# Redesigning a minibinder against a PTS EIIA type-4 domain-containing protein

The target is a PTS EIIA type-4 domain-containing protein from Lactobacillales.

Target sequence: MAQVILTAHGHLAAEMKASAEMLFGDLPDFHTIDFLAEDGLDSLSEKIYQKMKTLNCPLIIFADLFGGTPFNASCSVVLKHPELEAEIISGMSLPLVLELAAMLKNRPIGEAASALLDLASDSVRLFDKHLKPLETEEEDFS

Starting binder: SEQVRRIRRLVEEDFGNPTLADMVELIFPGDSERLQAQIEALESGDKEKFLDIFLEKQKEYTERNP

Predicted structure:
Amino acid sequence: MAQVILTAHGHLAAEMKASAEMLFGDLPDFHTIDFLAEDGLDSLSEKIYQKMKTLNCPLIIFADLFGGTPFNASCSVVLKHPELEAEIISGMSLPLVLELAAMLKNRPIGEAASALLDLASDSVRLFDKHLKPLETEEEDFS
Amino acid sequence: SEQVRRIRRLVEEDFGNPTLADMVELIFPGDSERLQAQIEALESGDKEKFLDIFLEKQKEYTERNP
Repeated sequence: MAQVILTAHGHLAAEMKASAEMLFGDLPDFHTIDFLAEDGLDSLSEKIYQKMKTLNCPLIIFADLFGGTPFNASCSVVLKHPELEAEIISGMSLPLVLELAAMLKNRPIGEAASALLDLASDSVRLFDKHLKPLETEEEDFS
Repeated sequence: SEQVRRIRRLVEEDFGNPTLADMVELIFPGDSERLQAQIEALESGDKEKFLDIFLEKQKEYTERNP
């Protein structure tokens, strides 16, 4: 089965896995790589590359921020090593990590990545504090 | 700009990769010289030169924008 690398600024990846495990249960196939203040593109790329080689399986790499170092490092590794089977996703959030954990039980990485992309628009919801009547008597004239 | 529109079209047509095109648009603004070199690499079919320029520029951008 596919495995996951969560990679993000600071300690976000590690804390994201911990939060996801509170809700989902153990996630032994989820690995974390933190981008720390002493890291740069090259050092993070090396960490990602070595983890990918060690796992030696289809991977989803889930980064926190499009265009940030975790995302760019992941892309550079995959572009330099096209033989590695990986999908790279940005915009890490707890709801999407939970969806990924559920999907990977029975889906290949390409299908899971595409489904996550489709789910992203619903992962952030705006609450409307202005209550409207459920039955519309006056709204028809507007 | 015309360079940005041209490179987006080339990357999408040559690689079928709109995310790569977005990354080029993110990292190259203000570097018309290297963006032109990218366009020329793709127009000549030199994908390895495209990747070399892309990875060099991405590193520069990322070091300024971690």

All structures and binding outcomes here are computed, not measured.

## Step 1: D22→E, M23→F, F54→R and P66→A

In binder helix 2, D22 grazes target F66, while M23 rests on target F66, F71 and C75. F54, in helix 4, meets target L79. The terminal P66 lies against target F35, and its backbone hydrogen-bonds to target H9 and T69.

Under these changes, the interface is predicted to weaken. No reliable binding pose emerges, and the changes cannot be judged separately. The starting design remains the parent, the best so far, on which the next step builds.

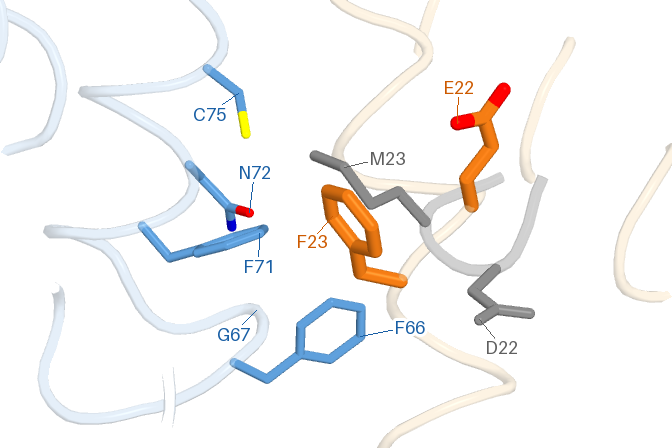
M23→F and D22→E near target F66, G67, F71, N72 and C75, with old side chains gray, new ones orange and target residues blue. These views use one predicted model apiece and draw its polar contacts as dashes; only those that persist from model to model count as bonds in the text.

## Step 2: L51→M

L51, in binder helix 4, lightly touches target L79.

The L51→M variant is expected to lose affinity and is discarded. Its placement is uncertain, and so faint an original contact does little to explain the loss.

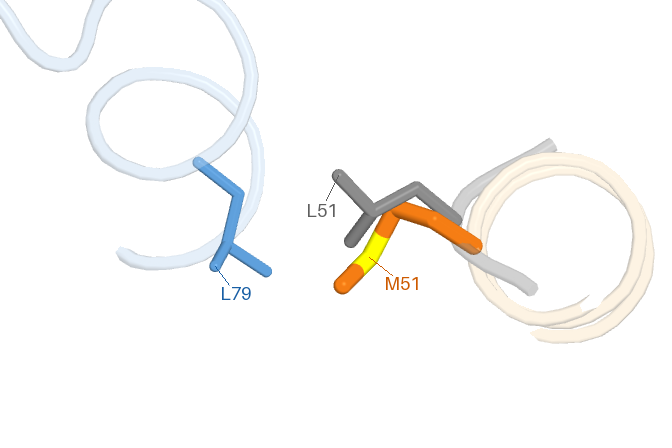
L51→M beside target L79.

## Step 3: T19→K, T62→Y and P66→I

T19, in binder helix 2, brushes target F66 and F71. T62, in helix 4, sits against target L41 and T69 and hydrogen-bonds to N72. P66 engages target H9, F35 and T69.

The computed outcome is a loss of binding, so the parent stands. The variant has no dependable pose. Tyrosine may crowd the threonine's site, but either other change could be responsible.

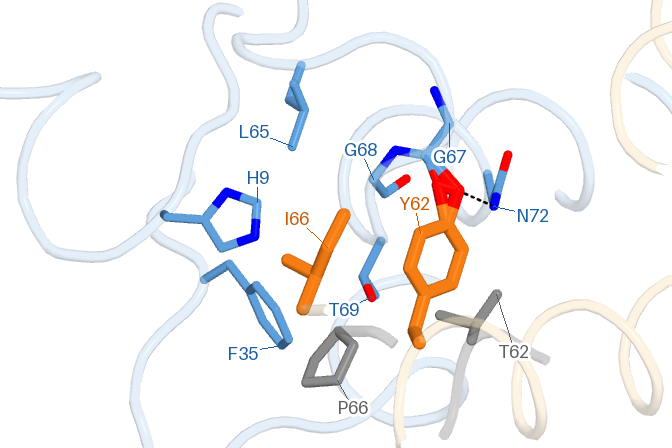
T62→Y and P66→I among target residues including H9, F35, T69 and N72.

## Step 4: P66→V

Binder P66, which contacts target H9, F35 and T69, now changes alone.

The predicted effect is weaker binding, and proline stays. The new contacts cannot be assigned. Valine is also nonpolar, which suggests that proline's ring matters, perhaps by restraining the backbone for hydrogen bonding.

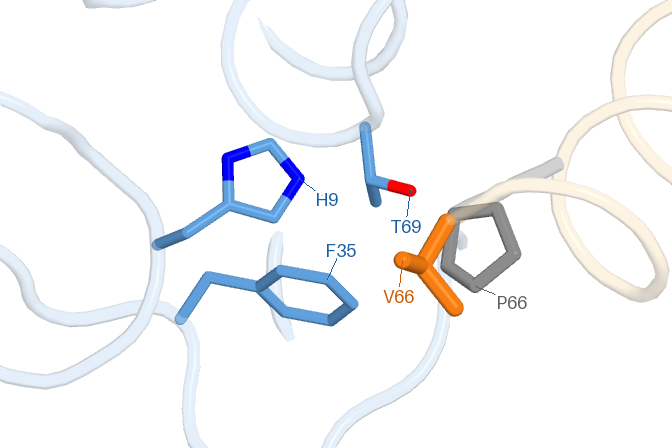
P66→V with target H9, F35 and T69.

## Step 5: T19→V

Binder T19 lies just within reach of target F66 and F71.

The modelled T19→V complex binds more tightly, and this variant becomes the parent. Valine touches the same rings just as lightly. It resembles threonine in shape but carries a methyl in place of the hydroxyl, which probably suits these aromatic neighbours better.

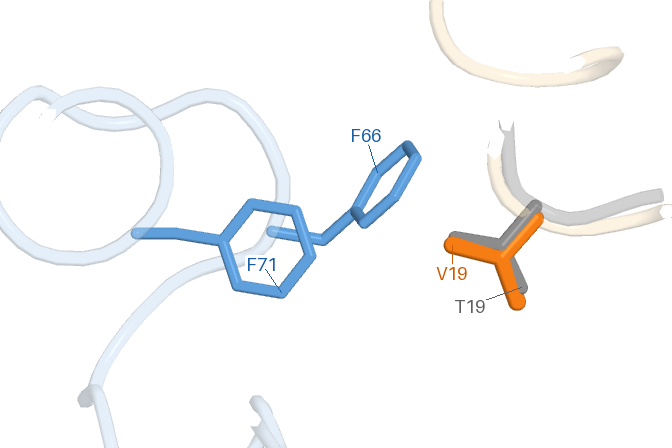
T19→V beside target F66 and F71.

## Step 6: L55→E, E56→K and K59→R

In binder helix 4, L55 rests on target S76 and K80, and E56 has no lasting target contact. K59 lies against target L41 and forms a salt bridge with target D42.

Under these changes, the interface is expected to become much weaker, and none is kept. No trustworthy pose results. Arginine preserves the positive charge at 59, whereas glutamate puts a charge into a packed site at 55, a plausible source of trouble.

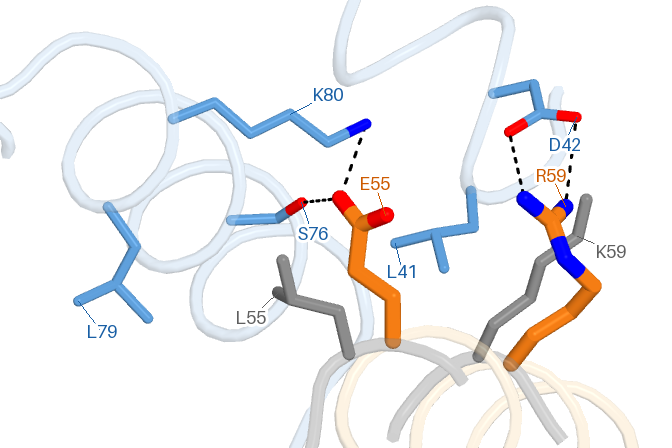
L55→E and K59→R with target L41, D42, S76, L79 and K80.

## Step 7: L55→E

Binder L55, the neighbour of target S76 and K80, changes on its own.

The variant is predicted to lose much of its affinity and is dropped. Again the pose is unresolved. This change alone suffices for a large loss: despite the nearby positive charge of target K80, the site apparently favors nonpolar packing.

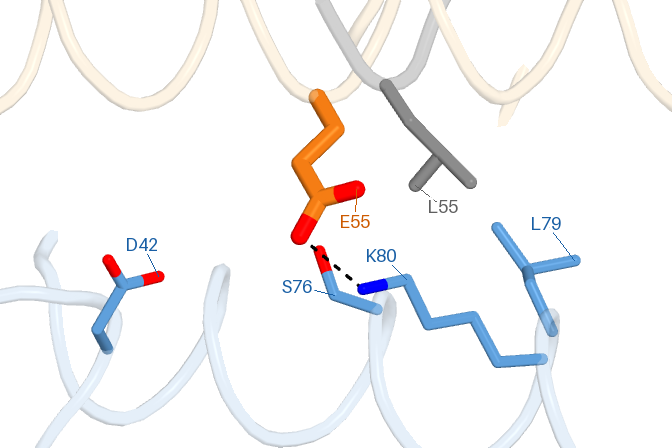
L55→E with target D42, S76, L79 and K80.

## Step 8: P66→Y

Tyrosine replaces binder P66, which sits against target F35 and hydrogen-bonds to target H9 and T69.

The outcome is a large loss of computed binding, so the parent is retained. The variant cannot be placed reliably. An aromatic ring might seem a natural partner for target F35, but tyrosine, like valine, lacks proline's backbone constraint, and its bulk may add to the cost.

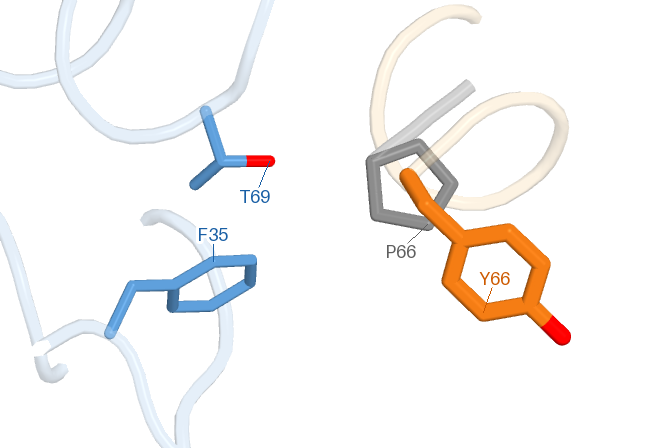
P66→Y beside target F35 and T69.

## Step 9: Q58→L

Q58, in binder helix 4, lies against target N72.

The expected effect of Q58→L is much stronger binding, and the variant becomes the parent. Leucine keeps the contact with target N72, and binder L55 now also reaches target L79. Glutamine had no steady hydrogen bond to the target, so leucine probably provides the packing without the cost of burying an amide. It may also stabilize the helix.

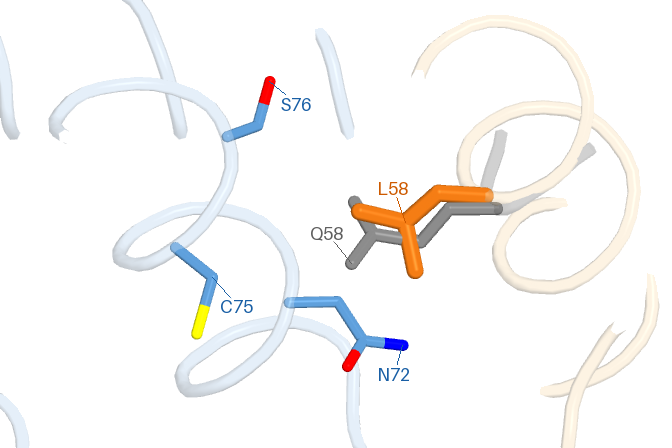
Q58→L with target N72, C75 and S76.

## Step 10: L55→F, T62→S and E63→D

Along binder helix 4, L55 covers target S76, L79 and K80, and T62 contacts target L41, T69 and N72. E63 sits near the like charge of target D42.

The resulting complex is predicted to bind more tightly, and all three changes carry forward. F55 covers the same residues as leucine did. S62 retains contact with target L41 and the hydrogen bond to N72, adding a backbone hydrogen bond with T69. D63 hydrogen-bonds to the backbone of target L41. Elsewhere, binder L26 and K59 gain packing against target G67 and D42 respectively, while L51 loses it against target L79. Better hydrogen bonding and less repulsion may contribute, but no single change can be credited.

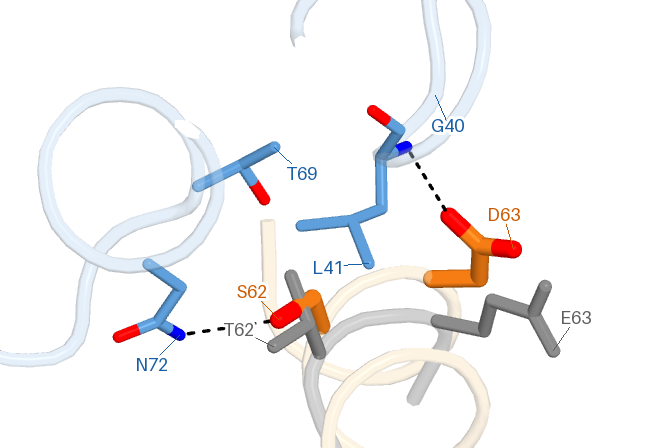
T62→S and E63→D with target G40, L41, T69 and N72.

## Step 11: R5→E, P29→Q and A37→K

Binder R5 in helix 1, P29 in a loop and A37 in helix 3 make no persistent contact with the target.

Under these changes, the modelled interface becomes far weaker, and the parent stands. The binder shifts: M23 leaves target F66, F71 and C75, while binder Q3, I27 and F28 meet target G67, L79 and F66 respectively. Losing the loop proline could alter how helix 2 is held, although that change is not isolated.

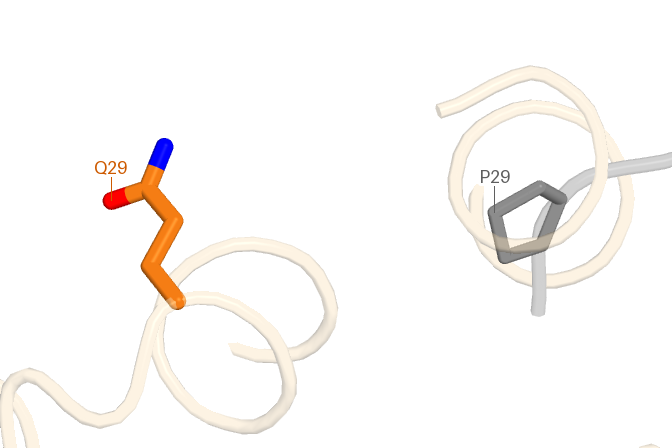
P29→Q, with the old binder superimposed on the new pose.

## Step 12: R5→E, D14→S, L35→I and R64→K

Binder R5 and D14 lie in helix 1, L35 in helix 3 and R64 in helix 4. None steadily touches the target.

The variant is expected to gain affinity and becomes the parent. The new residues also lack steady target contacts, leaving the gain unexplained. Since R5→E is tolerated here, the previous loss more likely involves P29→Q or A37→K.

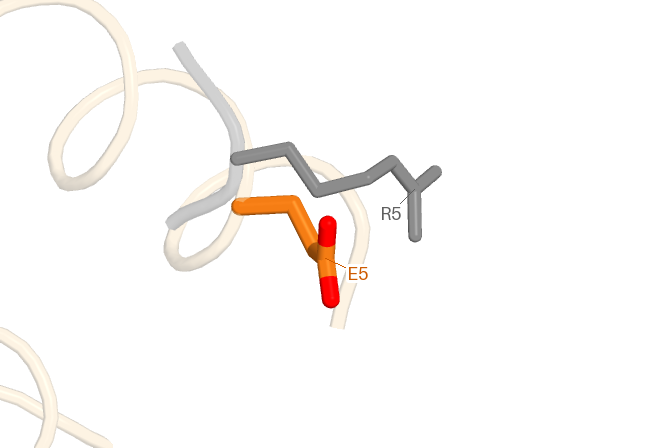
R5→E on the binder.

## Step 13: L26→I

L26, in binder helix 2, rests on target G67.

The computed outcome is no real change in binding, and the parent keeps leucine. Isoleucine meets target F66 instead, and binder V19 also settles against that ring. The exchanged contacts appear roughly equivalent.

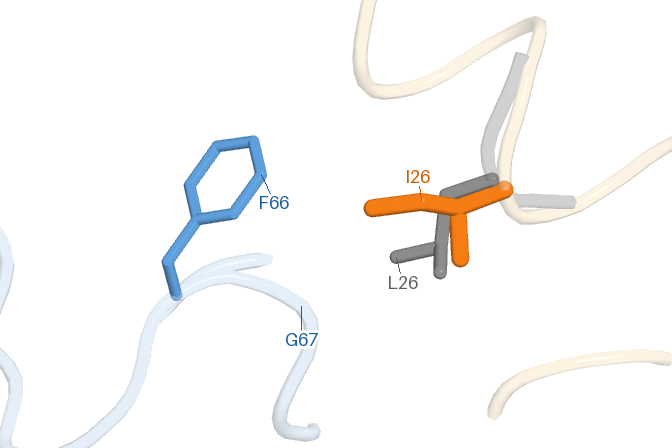
L26→I beside target F66 and G67.

## Step 14: L26→I, Y61→F, S62→T and N65→T

Binder L26 contacts target G67, and Y61, in helix 4, grazes target G67 and N72. S62 touches target L41 and hydrogen-bonds with T69 and N72. N65, in the terminal loop, brushes target G67 and T69.

The predicted effect is much weaker binding, and the set is discarded. I26 again meets target F66, F61 has no steady target contact, and T65 brushes only target G67. The hydrogen bonds from binder position 62 to target T69 and from D63 to target L41 disappear. Because L26→I alone is neutral, suspicion falls on the other changes; threonine's extra methyl might disturb those bonds.

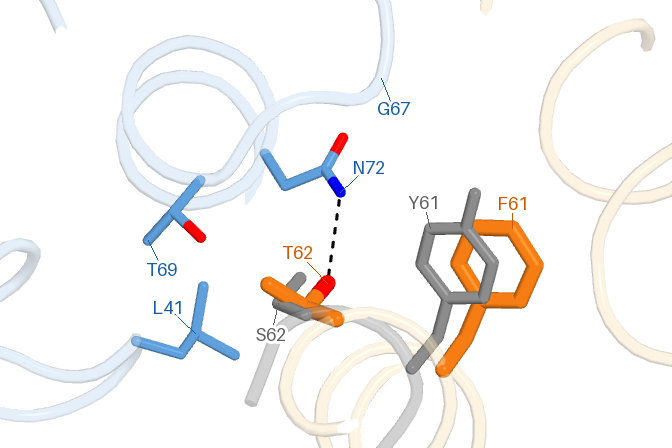
S62→T and Y61→F with target L41, G67, T69 and N72.

## Step 15: V19→F

Binder V19 only skims target F66 and F71.

The modelled V19→F complex binds far less tightly than the parent, so valine stays. Phenylalanine presses against both rings and binder L58 gains target S76, but binder M23 loses both rings. The larger side chain seems to displace a more useful methionine contact.

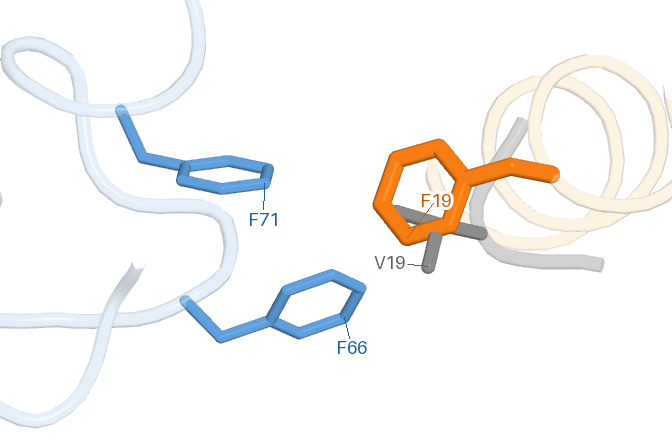
V19→F beside target F66 and F71.

## Step 16: N65→L

Binder N65 lightly touches target G67 and T69.

Under N65→L, the interface is predicted to weaken, and the change is dropped. Leucine makes no lasting target contact. Asparagine may help shape the terminal loop, though its faint contacts leave the reason uncertain.

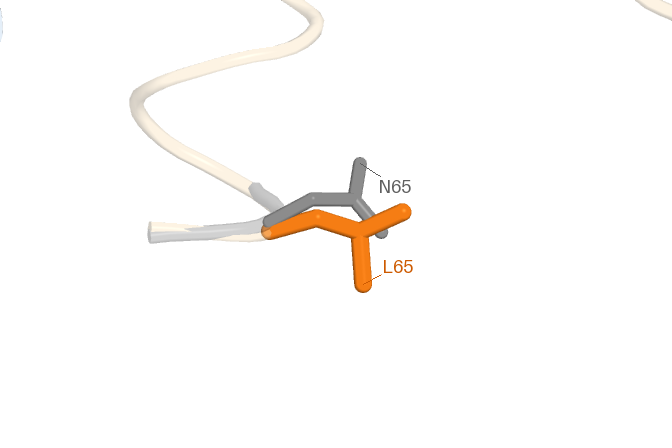
N65→L on the binder.

## What the target wants from a binder

The best design comes from step 12 and is predicted to bind far more strongly than the starting binder. It carries R5→E, D14→S, T19→V, L35→I, L55→F, Q58→L, T62→S, E63→D and R64→K.

Final binder: SEQVERIRRLVEESFGNPVLADMVELIFPGDSERIQAQIEALESGDKEKFLDIFFEKLKEYSDKNP

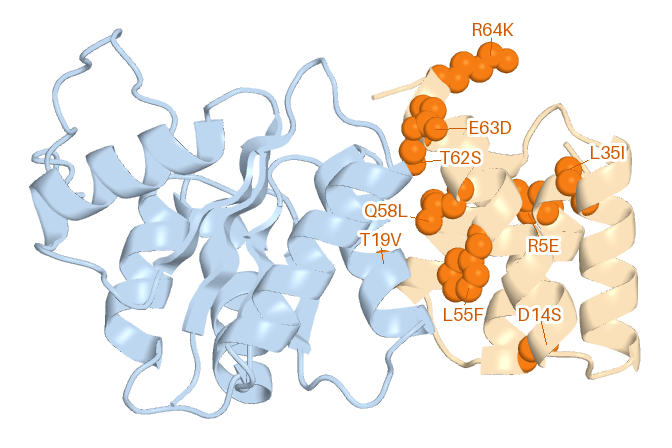
The final complex, with the target pale blue, the binder pale orange and side chains that differ from the start as orange spheres.

The predictions favor nonpolar packing from two binder helices. On helix 2, M23 covers target F66, F71 and C75, flanked by a small valine at 19 and leucine or isoleucine at 26. On helix 4, F54 and F55 cover the patch around target L79, and leucine at 58, against target N72, gives the largest predicted gain from a single change.

Toward the binder's end, the favored contacts are more polar. K59 pairs with target D42, the short S62 and D63 hydrogen-bond around target T69, N72 and L41, and P66 engages target H9, F35 and T69.

The predictions disfavor a negative charge at binder position 55, aromatic bulk at 19, methionine at 51, leucine at 65 and replacement of P66. They also counsel care away from the interface, where changes can shift the whole pose and pull M23 off its patch.